The target is a DUF2795 domain-containing protein from an Armatimonadota bacterium, and the sequence used here may be just one domain of it.

Target sequence: MGGGFGAFLAHSNIVNFIKDVDFPCSKQDLINHAEDHNAPQKIIEALEKLPDKEYTSIADVTENMVKSKV

The binder was a 121-residue nanobody, numbered sequentially along its chain.

Starting nanobody: QVQLVESGGGLVQAGGSLRLSCAASGYILSIIRMGWFRQAPGKEREGVAAMDLVIDEPLYADSVKGRFTISRDKGKNTVYLQMDSLKPEDTATYYCAALTVLSSGNKFTHWGQGTQVTVSS

A model of the two together, with the target as the first chain:
Amino acid sequence: MGGGFGAFLAHSNIVNFIKDVDFPCSKQDLINHAEDHNAPQKIIEALEKLPDKEYTSIADVTENMVKSKV
Amino acid sequence: QVQLVESGGGLVQAGGSLRLSCAASGYILSIIRMGWFRQAPGKEREGVAAMDLVIDEPLYADSVKGRFTISRDKGKNTVYLQMDSLKPEDTATYYCAALTVLSSGNKFTHWGQGTQVTVSS
């Protein structure tokens, strides 16, 4: 790993744990999928904070996670 | 497409402080991680700090821990790098970078133009 670049890439990335989920899906579907893929607890906790709605894409999920703080 | 614009670079005396900003525009809701990299003449580009925008988790290179702090502006895709206790060795061009949900893998795929930081003795 050159200059610590790989370490910045190796840390948790939520997309890695939900990329193959079938959309549309529920919050619980996202959580179940992430757990099945051994997501770290911080990722599961972040998913648990999502609104209860139908999610249509990975972008829909991440937008809700990033913008959820009003 | 995502655009990144850095600001806040300049000349500062050793021991001083500087605050960099990186404003993202365009398809900003796709951004899941933002970070800062730097490159000094004759050296390879190296990671400095990154912020996971989904879980608000920072990551720092060992060389800057305790001196640099990454933060973000809630509701906007703007990240800041507060650089304290600056050393001449911190002199470099600092680049903002972003990882989007559309990116394959974990590589930063969007880069700013860079802002110069010069730390004099």
């Amino acid at each position: 790993m050159g200059g610590g670049f790989g370490a910045f890439l190796a840390h948790s990335n939520i997309v890695n744990f939900i990329k193959d989920v079938d959309f549309p899906c529920s919050k619980q579907d996202l959580i179940n999928h992430a757990e099945d893929h051994n997501a770290p607890q911080k990722i599961i906790e972040a998913l648990e904070k999502l609104p209860d709605k139908e999610y249509t894409s990975i972008a829909d999920v991440t937008e809700n996670m990033v913008k959820s703080k009003v | 497409q995502v655009q990144l614009v850095e600001s806040g670079g300049g000349l500062v005396q050793a021991g001083g402080s500087l605050r960099l900003s990186c404003a993202a525009s365009g398809y900003i809701l796709s951004i899941i991680r933002m970070g800062w990299f730097r490159q000094a003449p004759g050296k390879e580009r190296e990671g400095v700090a990154a912020m996971d925008l989904v879980i608000d988790e920072p990551l720092y290179a060992d060389s800057v821990k305790g001196r640099f702090t990454i933060s973000r502006d809630k509701g906007k895709n703007t990240v800041y790098l507060q650089m304290d206790s600056l050393k001449p060795e911190d002199t470099a061009t600092y680049y903002c970078a972003a990882l989007t949900v559309l990116s394959s893998g974990n590589k930063f795929t969007h880069w700013g133009q860079g802002t110069q930081v010069t730390v004099s003795s």

The site was largely helical. It combined greasy residues near the target's N-terminus (F5, F8, L9), a polar stretch (H11, S12, N13), and a surface where I14, I43 and M65 were accompanied by the charged K42, E63 and K69. Every structure and every effect on binding here is a computational call, not a measurement.

Each mutant was built on the best design so far, the incumbent, and compared with it. Mutations always refer to the nanobody.

## Mutant 1: L29K+I32V+D52Q+L53A

In CDR1, L29 lay against the target's E63 and K67, and I32 against T62. In CDR2, D52 and L53 only grazed the target's S12 and V66.

The change seemed to hurt predicted binding. No reliable pose emerged, so there were no new contacts to read. Stripping hydrophobic surface from several positions may have been costly, but no single mutation could be blamed.

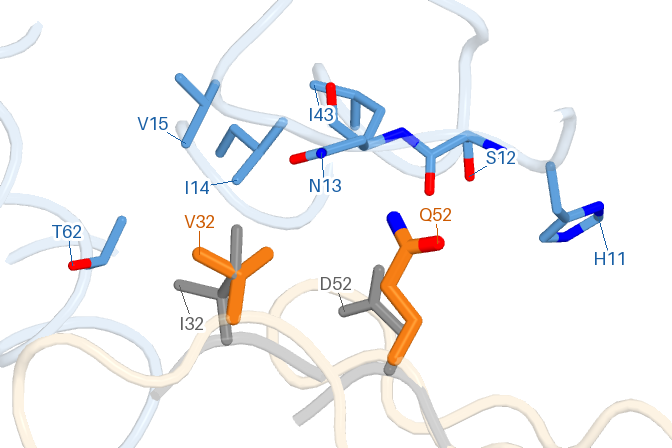
D52Q and I32V laid onto the earlier pose near the target's S12, N13 and T62, with old side chains gray, new ones orange and target residues blue. Here and below, any dashes link polar atoms that lie close in one sampled model; the description keeps to bonds found in a majority of the models.

## Mutant 2: L29F+V54I

L29 rested on the target's E63 and K67, while V54 in CDR2 nestled against I14 and M65.

When this pair was modeled, the complex was essentially unaffected. F29 kept the same partners. I54 stayed on the target's M65, left I14 and made a backbone hydrogen bond to K69, apparently an even trade. The incumbent stayed.

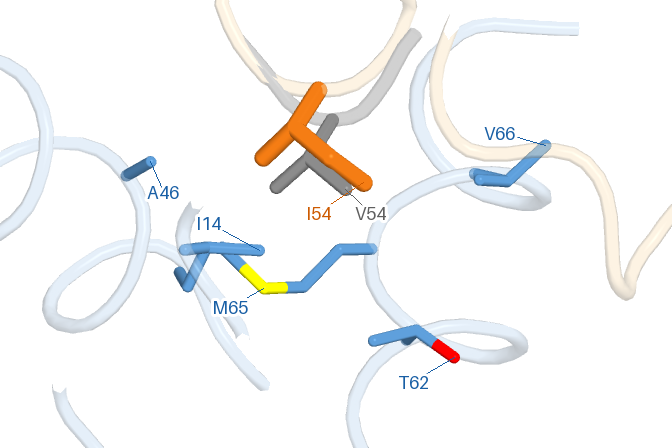
V54I beside the target's I14, T62, M65 and V66.

## Mutant 3: I55L+K107R

I55 in CDR2 leaned on the target's K42 and I43, and K107 in CDR3 brushed L9.

Honestly, the prediction looked like a wash. L55 kept the target's I43, the nanobody's E57 took over packing against K42, and R107 found no lasting partner. Both swaps preserved side-chain character, which probably explains the indifference. Neither was kept.

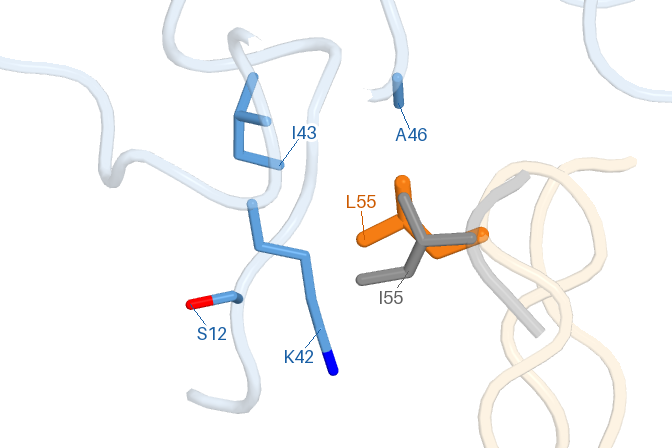
I55L near the target's K42, I43 and A46.

## Mutant 4: I32K+V101L

I32 sat on the target's T62, and V101 in CDR3 on I58 and A59.

Predicted affinity fell below the incumbent's, and the mutant could not be placed with confidence. A charged lysine in a packing position was a plausible culprit, though it was not tested alone.

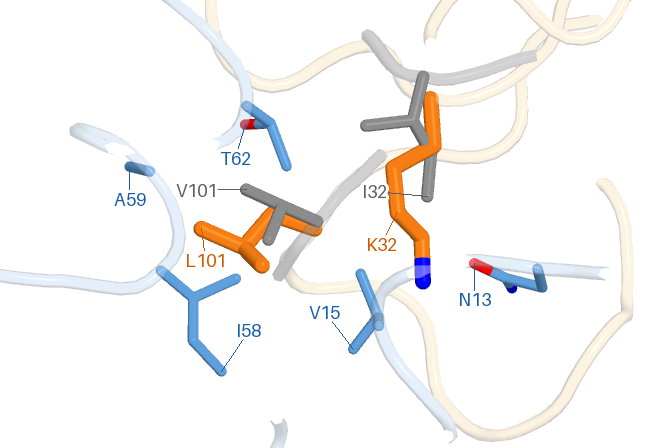
V101L and I32K laid onto the earlier pose near the target's I58, A59 and T62.

## Mutant 5: I31L+D52G

Both residues were marginal contacts, I31 in CDR1 with the target's V66 and D52 with S12.

The change seemed to hurt the modeled interface, leaving no dependable pose. Such light contacts did not explain the loss. Glycine might have made CDR2 too flexible.

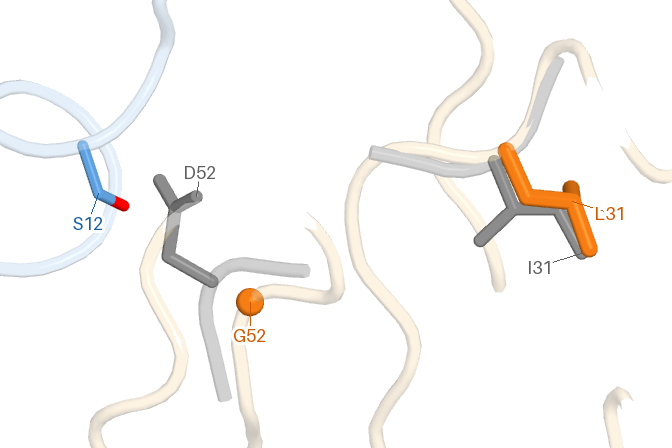
D52G and I31L, shown with the target's S12.

## Mutant 6: R33M+V54L+S103R+K107Y

R33 in CDR1 hydrogen-bonded to the target's backbone at H11 and S12, and V54 touched I14 and M65. In CDR3, S103 had no regular partner and K107 skimmed L9.

When these mutations were modeled, the complex was greatly stabilized, and all four were carried forward. The pose shifted. M33 settled on the target's F5, L54 added T62, and R103 grazed A59. Y107 covered the target's L9 and V15 and hydrogen-bonded to N13.

The nanobody's A97 also reached the target's F5, and F37 reached G4, while F108 let go of L9. Replacing charged side chains with methionine and tyrosine likely suited this greasy patch, but the credit belonged to the group.

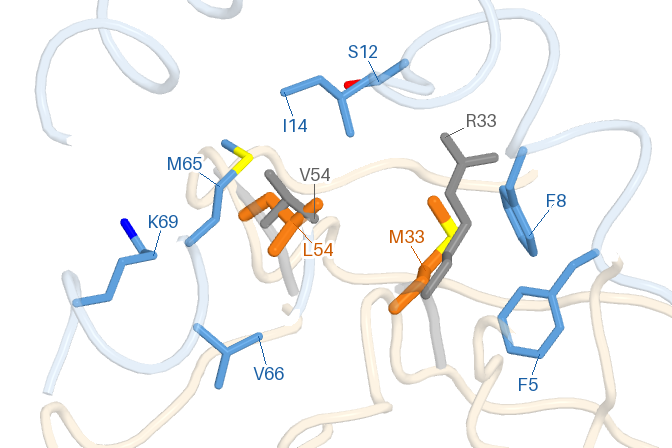
V54L and R33M with the target's F5, F8, I14 and M65.

## Mutant 7: S30R+M33A+D52E+L99I

S30 in CDR1 had no consistent contact. M33 lay on the target's F5, D52 now hydrogen-bonded to S12, and L99 in CDR3 covered F5 and L9.

Honestly, this looked like a big step backward in predicted binding. R30 gained a salt bridge to the target's E63, but A33 traded F5 for L9, I99 kept only F5, and E52 lost the hydrogen bond. The new ion pair apparently could not pay for thinner packing and that lost bond.

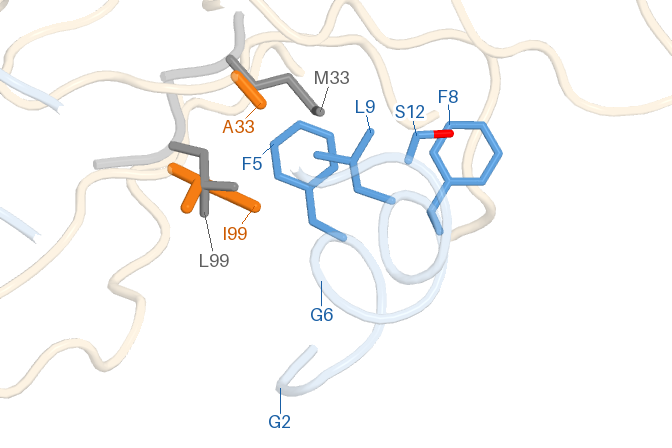
L99I and M33A around the target's F5, F8 and L9.

## Mutant 8: L29V+G35V+G105H+T109D

L29 spanned the target's E63, V66 and K67. G35 just reached F5, and G105 had no fixed partner. T109 in CDR3 touched the target's F5 and hydrogen-bonded to the backbone of G2.

Expected affinity dropped far below the incumbent's, and no convincing pose remained. A charge beside the target's F5, a shorter side chain at 29 or crowding where the glycines had been could each have contributed.

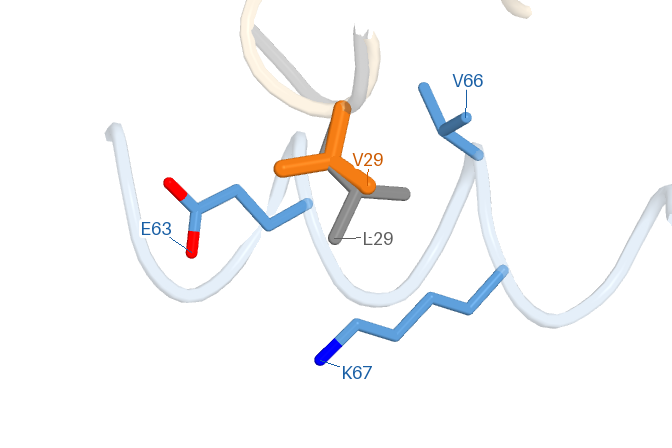
L29V beside the target's E63, V66 and K67.

## Mutant 9: I28L+D52S

I28 in CDR1 lightly touched the target's V66, and D52 held its hydrogen bond to S12.

The change seemed to weaken predicted binding. L28 lost touch, S52 merely brushed the target's F8 and S12, and the pose moved. Despite new contacts elsewhere, the nanobody's M33 came off F5 and F37 came off G4 and F8. Aspartate may have helped hold that packing in register.

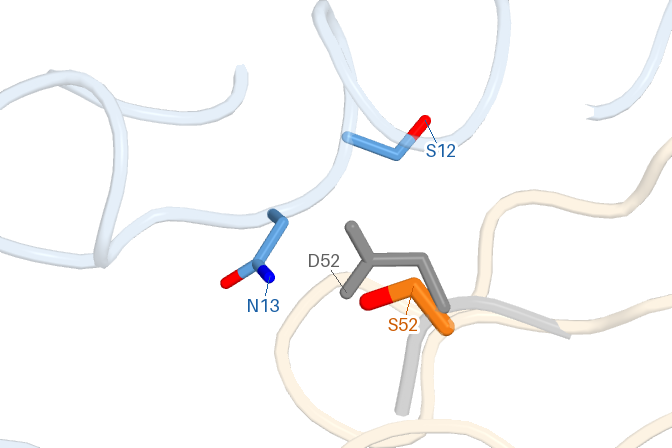
D52S near the target's S12 and N13.

## Mutant 10: L54F+I55M+A98L+T109N

L54 fitted against the target's I14, T62 and M65, and I55 against K42 and I43. A98 in CDR3 grazed F5, while T109 contacted both G2 and F5.

When this set was modeled, the complex was badly destabilized and had no trustworthy pose. Overcrowding by phenylalanine or leucine was one possible cause, and losing threonine's grip was another.

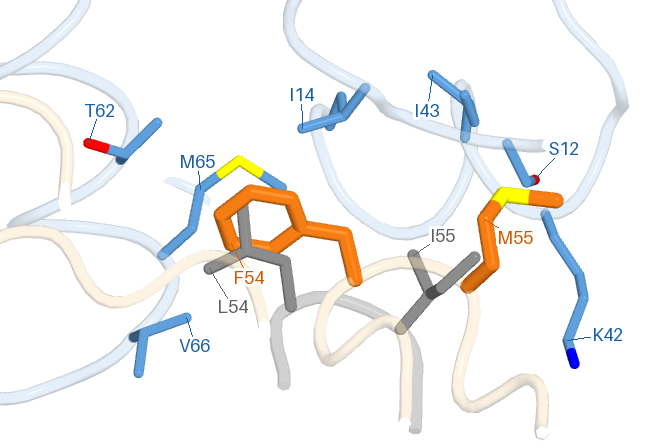
L54F and I55M among the target's I14, K42, I43 and M65.

## Mutant 11: L29H+L54P

L29 lay along the target's E63, V66 and K67, and L54 met I14, T62 and M65.

Honestly, the modeled mutant looked like a step backward. H29 retained only the target's K67. P54 exchanged T62 for V66 and made a backbone hydrogen bond to K69, but the nanobody's D56 lost its salt bridge to that lysine. Proline may have reshaped CDR2 while histidine covered less of the helix.

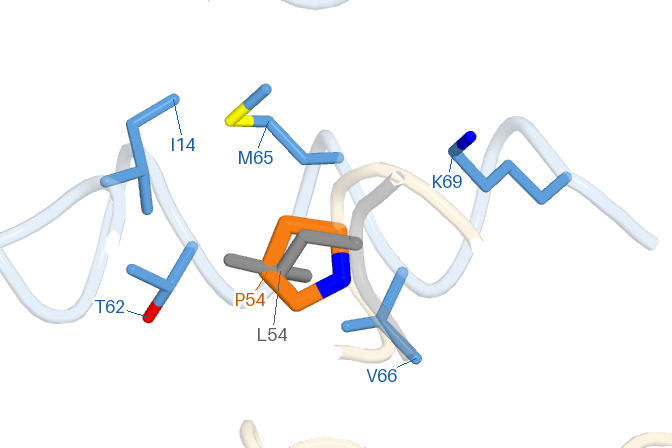
L54P with the target's I14, M65, V66 and K69.

## Mutant 12: L54F+D56E

L54 occupied its spot by the target's I14, T62 and M65. D56 in CDR2 rested on K69 and formed a salt bridge with it.

Predicted affinity was sharply diminished, with no credible pose. L54F had now appeared in two heavy losses, suggesting that its ring was too bulky, although the longer glutamate could also have spoiled the salt bridge.

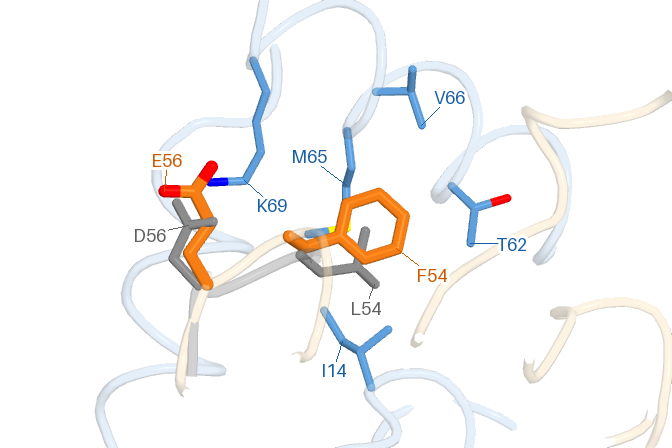
L54F and D56E near the target's I14, M65 and K69.

## Mutant 13: M34H+L53N+L54H+F108Y

M34 in CDR1 skimmed the target's F5, and L53 skimmed K69. L54 sat on I14, T62 and M65, while F108 in CDR3 had no stable contact.

The change seemed to hurt computed binding. H54 kept the same neighbors, H34 still grazed the target's F5, and N53 and Y108 held nothing. The nanobody's D52 even gained a hydrogen bond to N13. The contacts gave no clear explanation, though each mutation added polarity.

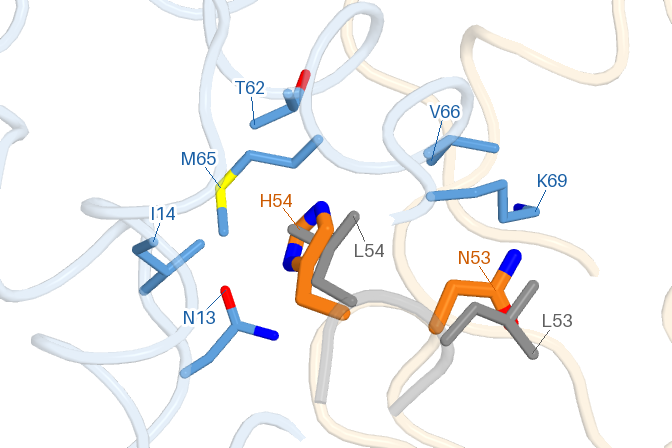
L54H and L53N with the target's I14, T62, M65 and K69.

## Mutant 14: L29F+V101F

L29 covered the target's E63, V66 and K67, and V101 touched A59.

When the two phenylalanines were modeled, the complex was strongly destabilized and its pose became uncertain. L29F had been tolerated in mutant 2, so suspicion fell on excess bulk at 101, though that earlier test used a different incumbent.

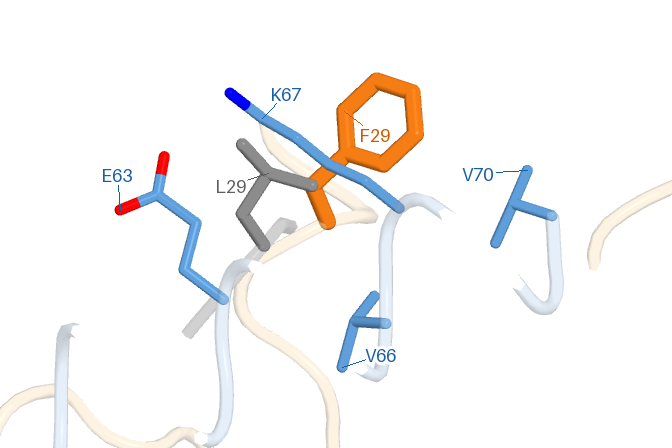
L29F beside the target's E63, V66, K67 and V70.

## Mutant 15: I31V+L53I

I31 made glancing contact with the target's V66, as did L53 with K69.

Honestly, the prediction looked like an improvement, and this became the incumbent. V31 still only brushed the target's V66, and the nanobody's L29 slipped off it. However, I53 packed against K69, and the framework residue R72 hydrogen-bonded to that lysine's backbone. A closer fit around K69 probably drove the gain, though the mutations were not separated.

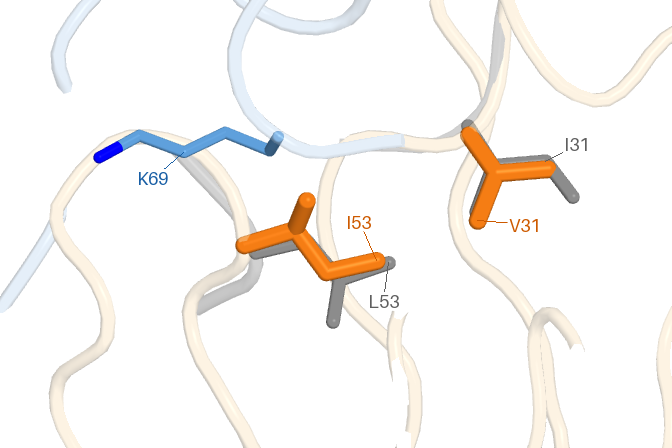
L53I and I31V, shown with the target's K69.

## Mutant 16: M33R+Y107K

This pair restored two starting residues. M33 had been lying on the target's F5, and Y107 on L9 and V15, with a hydrogen bond to N13.

Predicted affinity declined relative to the incumbent. R33 hydrogen-bonded to the target's backbone at L9, H11 and S12, K107 only grazed N13 and N16, and the nanobody's L99 left F5. Hydrophobic coverage appeared to be worth more than those bonds, implying that at least one of M33 and Y107 had contributed in mutant 6.

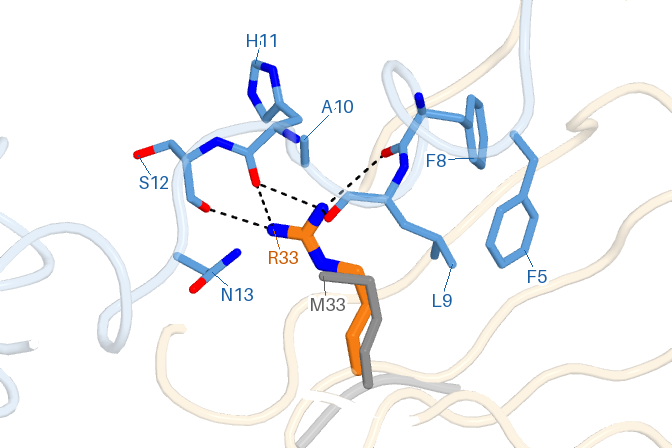
M33R near the target's F5, L9, H11 and S12.

## Mutant 17: L54T+V101L

In this incumbent, L54 contacted the target's I14, M65 and V66, and V101 contacted A59.

The change seemed to help predicted binding, and both mutations were kept. T54 sat against the target's I14, T62 and M65, while L101 reached I58 as well as A59. The nanobody's M33 added F8, and L29 and I53 gained V66. In exchange, I53 left K69, and Y107 lost L9 and its bond to N13.

A compact residue at 54 and a longer one at 101 may have seated the loops better. The result also made I32K the likelier problem in mutant 4, which shared V101L.

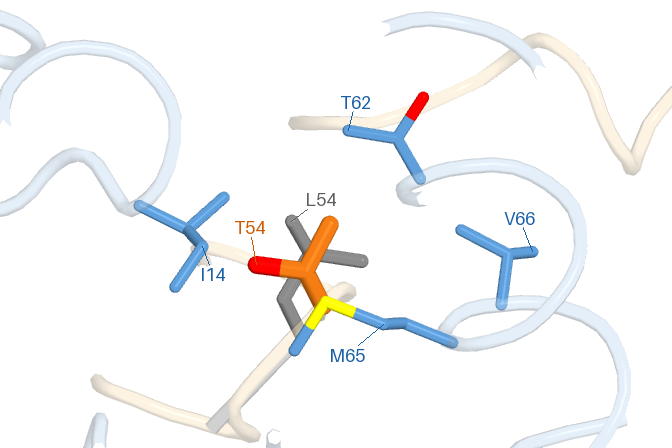
L54T with the target's I14, T62, M65 and V66.

## Mutant 18: Y27S+E57G+L101G+T109N

Y27 in CDR1 hydrogen-bonded to the target's E63, and E57 in CDR2 formed a salt bridge with K42. L101 covered I58 and A59, and T109 held G2 and F5.

When these were modeled, the complex was severely destabilized. S27, G57 and N109 had no persistent contacts, and G101 just brushed the target's V15. The pose shifted, taking the nanobody's M33 off F5 and T54 off T62. Removing several anchors together was probably too much.

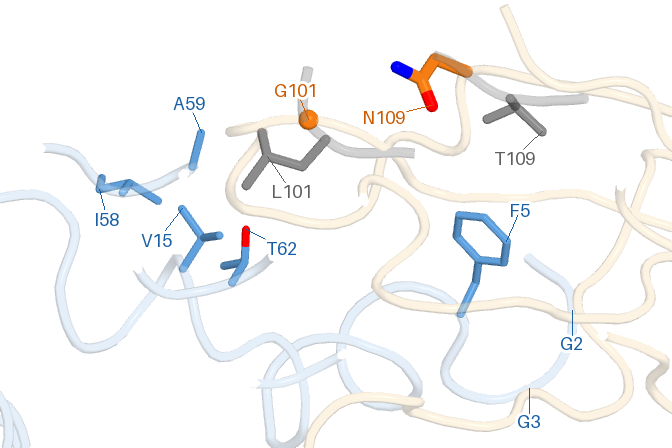
L101G and T109N near the target's G2, F5, I58 and A59.

## What the target wants

The best design was mutant 17, carrying I31V+R33M+L53I+V54T+V101L+S103R+K107Y. Its interface was confidently modeled, and its predicted binding was far better than the starting nanobody's.

Final nanobody: QVQLVESGGGLVQAGGSLRLSCAASGYILSVIMMGWFRQAPGKEREGVAAMDITIDEPLYADSVKGRFTISRDKGKNTVYLQMDSLKPEDTATYYCAALTLLRSGNYFTHWGQGTQVTVSS

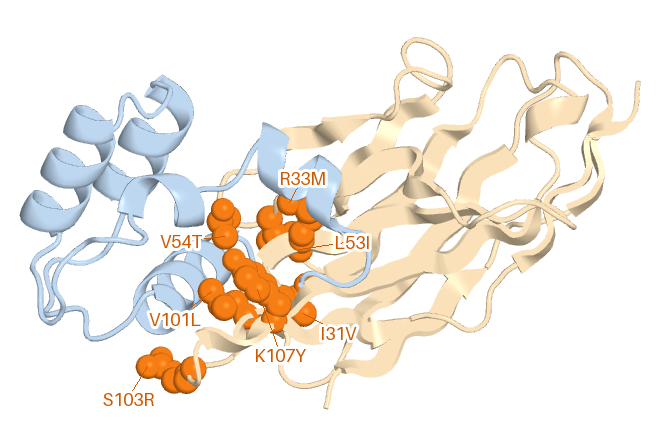
The final complex, with the target pale blue, the nanobody pale orange and side chains that differ from the start as orange spheres.

The predictions favored hydrophobic cover for the target's F5, F8 and L9, supplied by the nanobody's M33, F37, A50, L59, A97 and L99. They also favored methionine at 33 and tyrosine at 107, as a pair, over arginine and lysine.

Elsewhere, they favored modestly sized packing residues: L29 on the target's E63, V66 and K67, I32 on T62, I53 on V66, I55 on I43 and A46, and L101 on I58 and A59. Position 54, facing I14, T62 and M65, accepted valine, isoleucine or leucine and held threonine in the best design.

Polar contacts completed the modeled interface. The nanobody's D56 and E57 paired with the target's K69 and K42, R103 paired with D60 and E63, and Y27 and R72 hydrogen-bonded to E63 and the K69 backbone.

The predictions argued against rings or proline at 54, phenylalanine or glycine at 101, lysine at 32, and any tested replacement of D52 or T109. Those mutations always came with others, so they are warnings about combinations, and their individual costs remain unknown.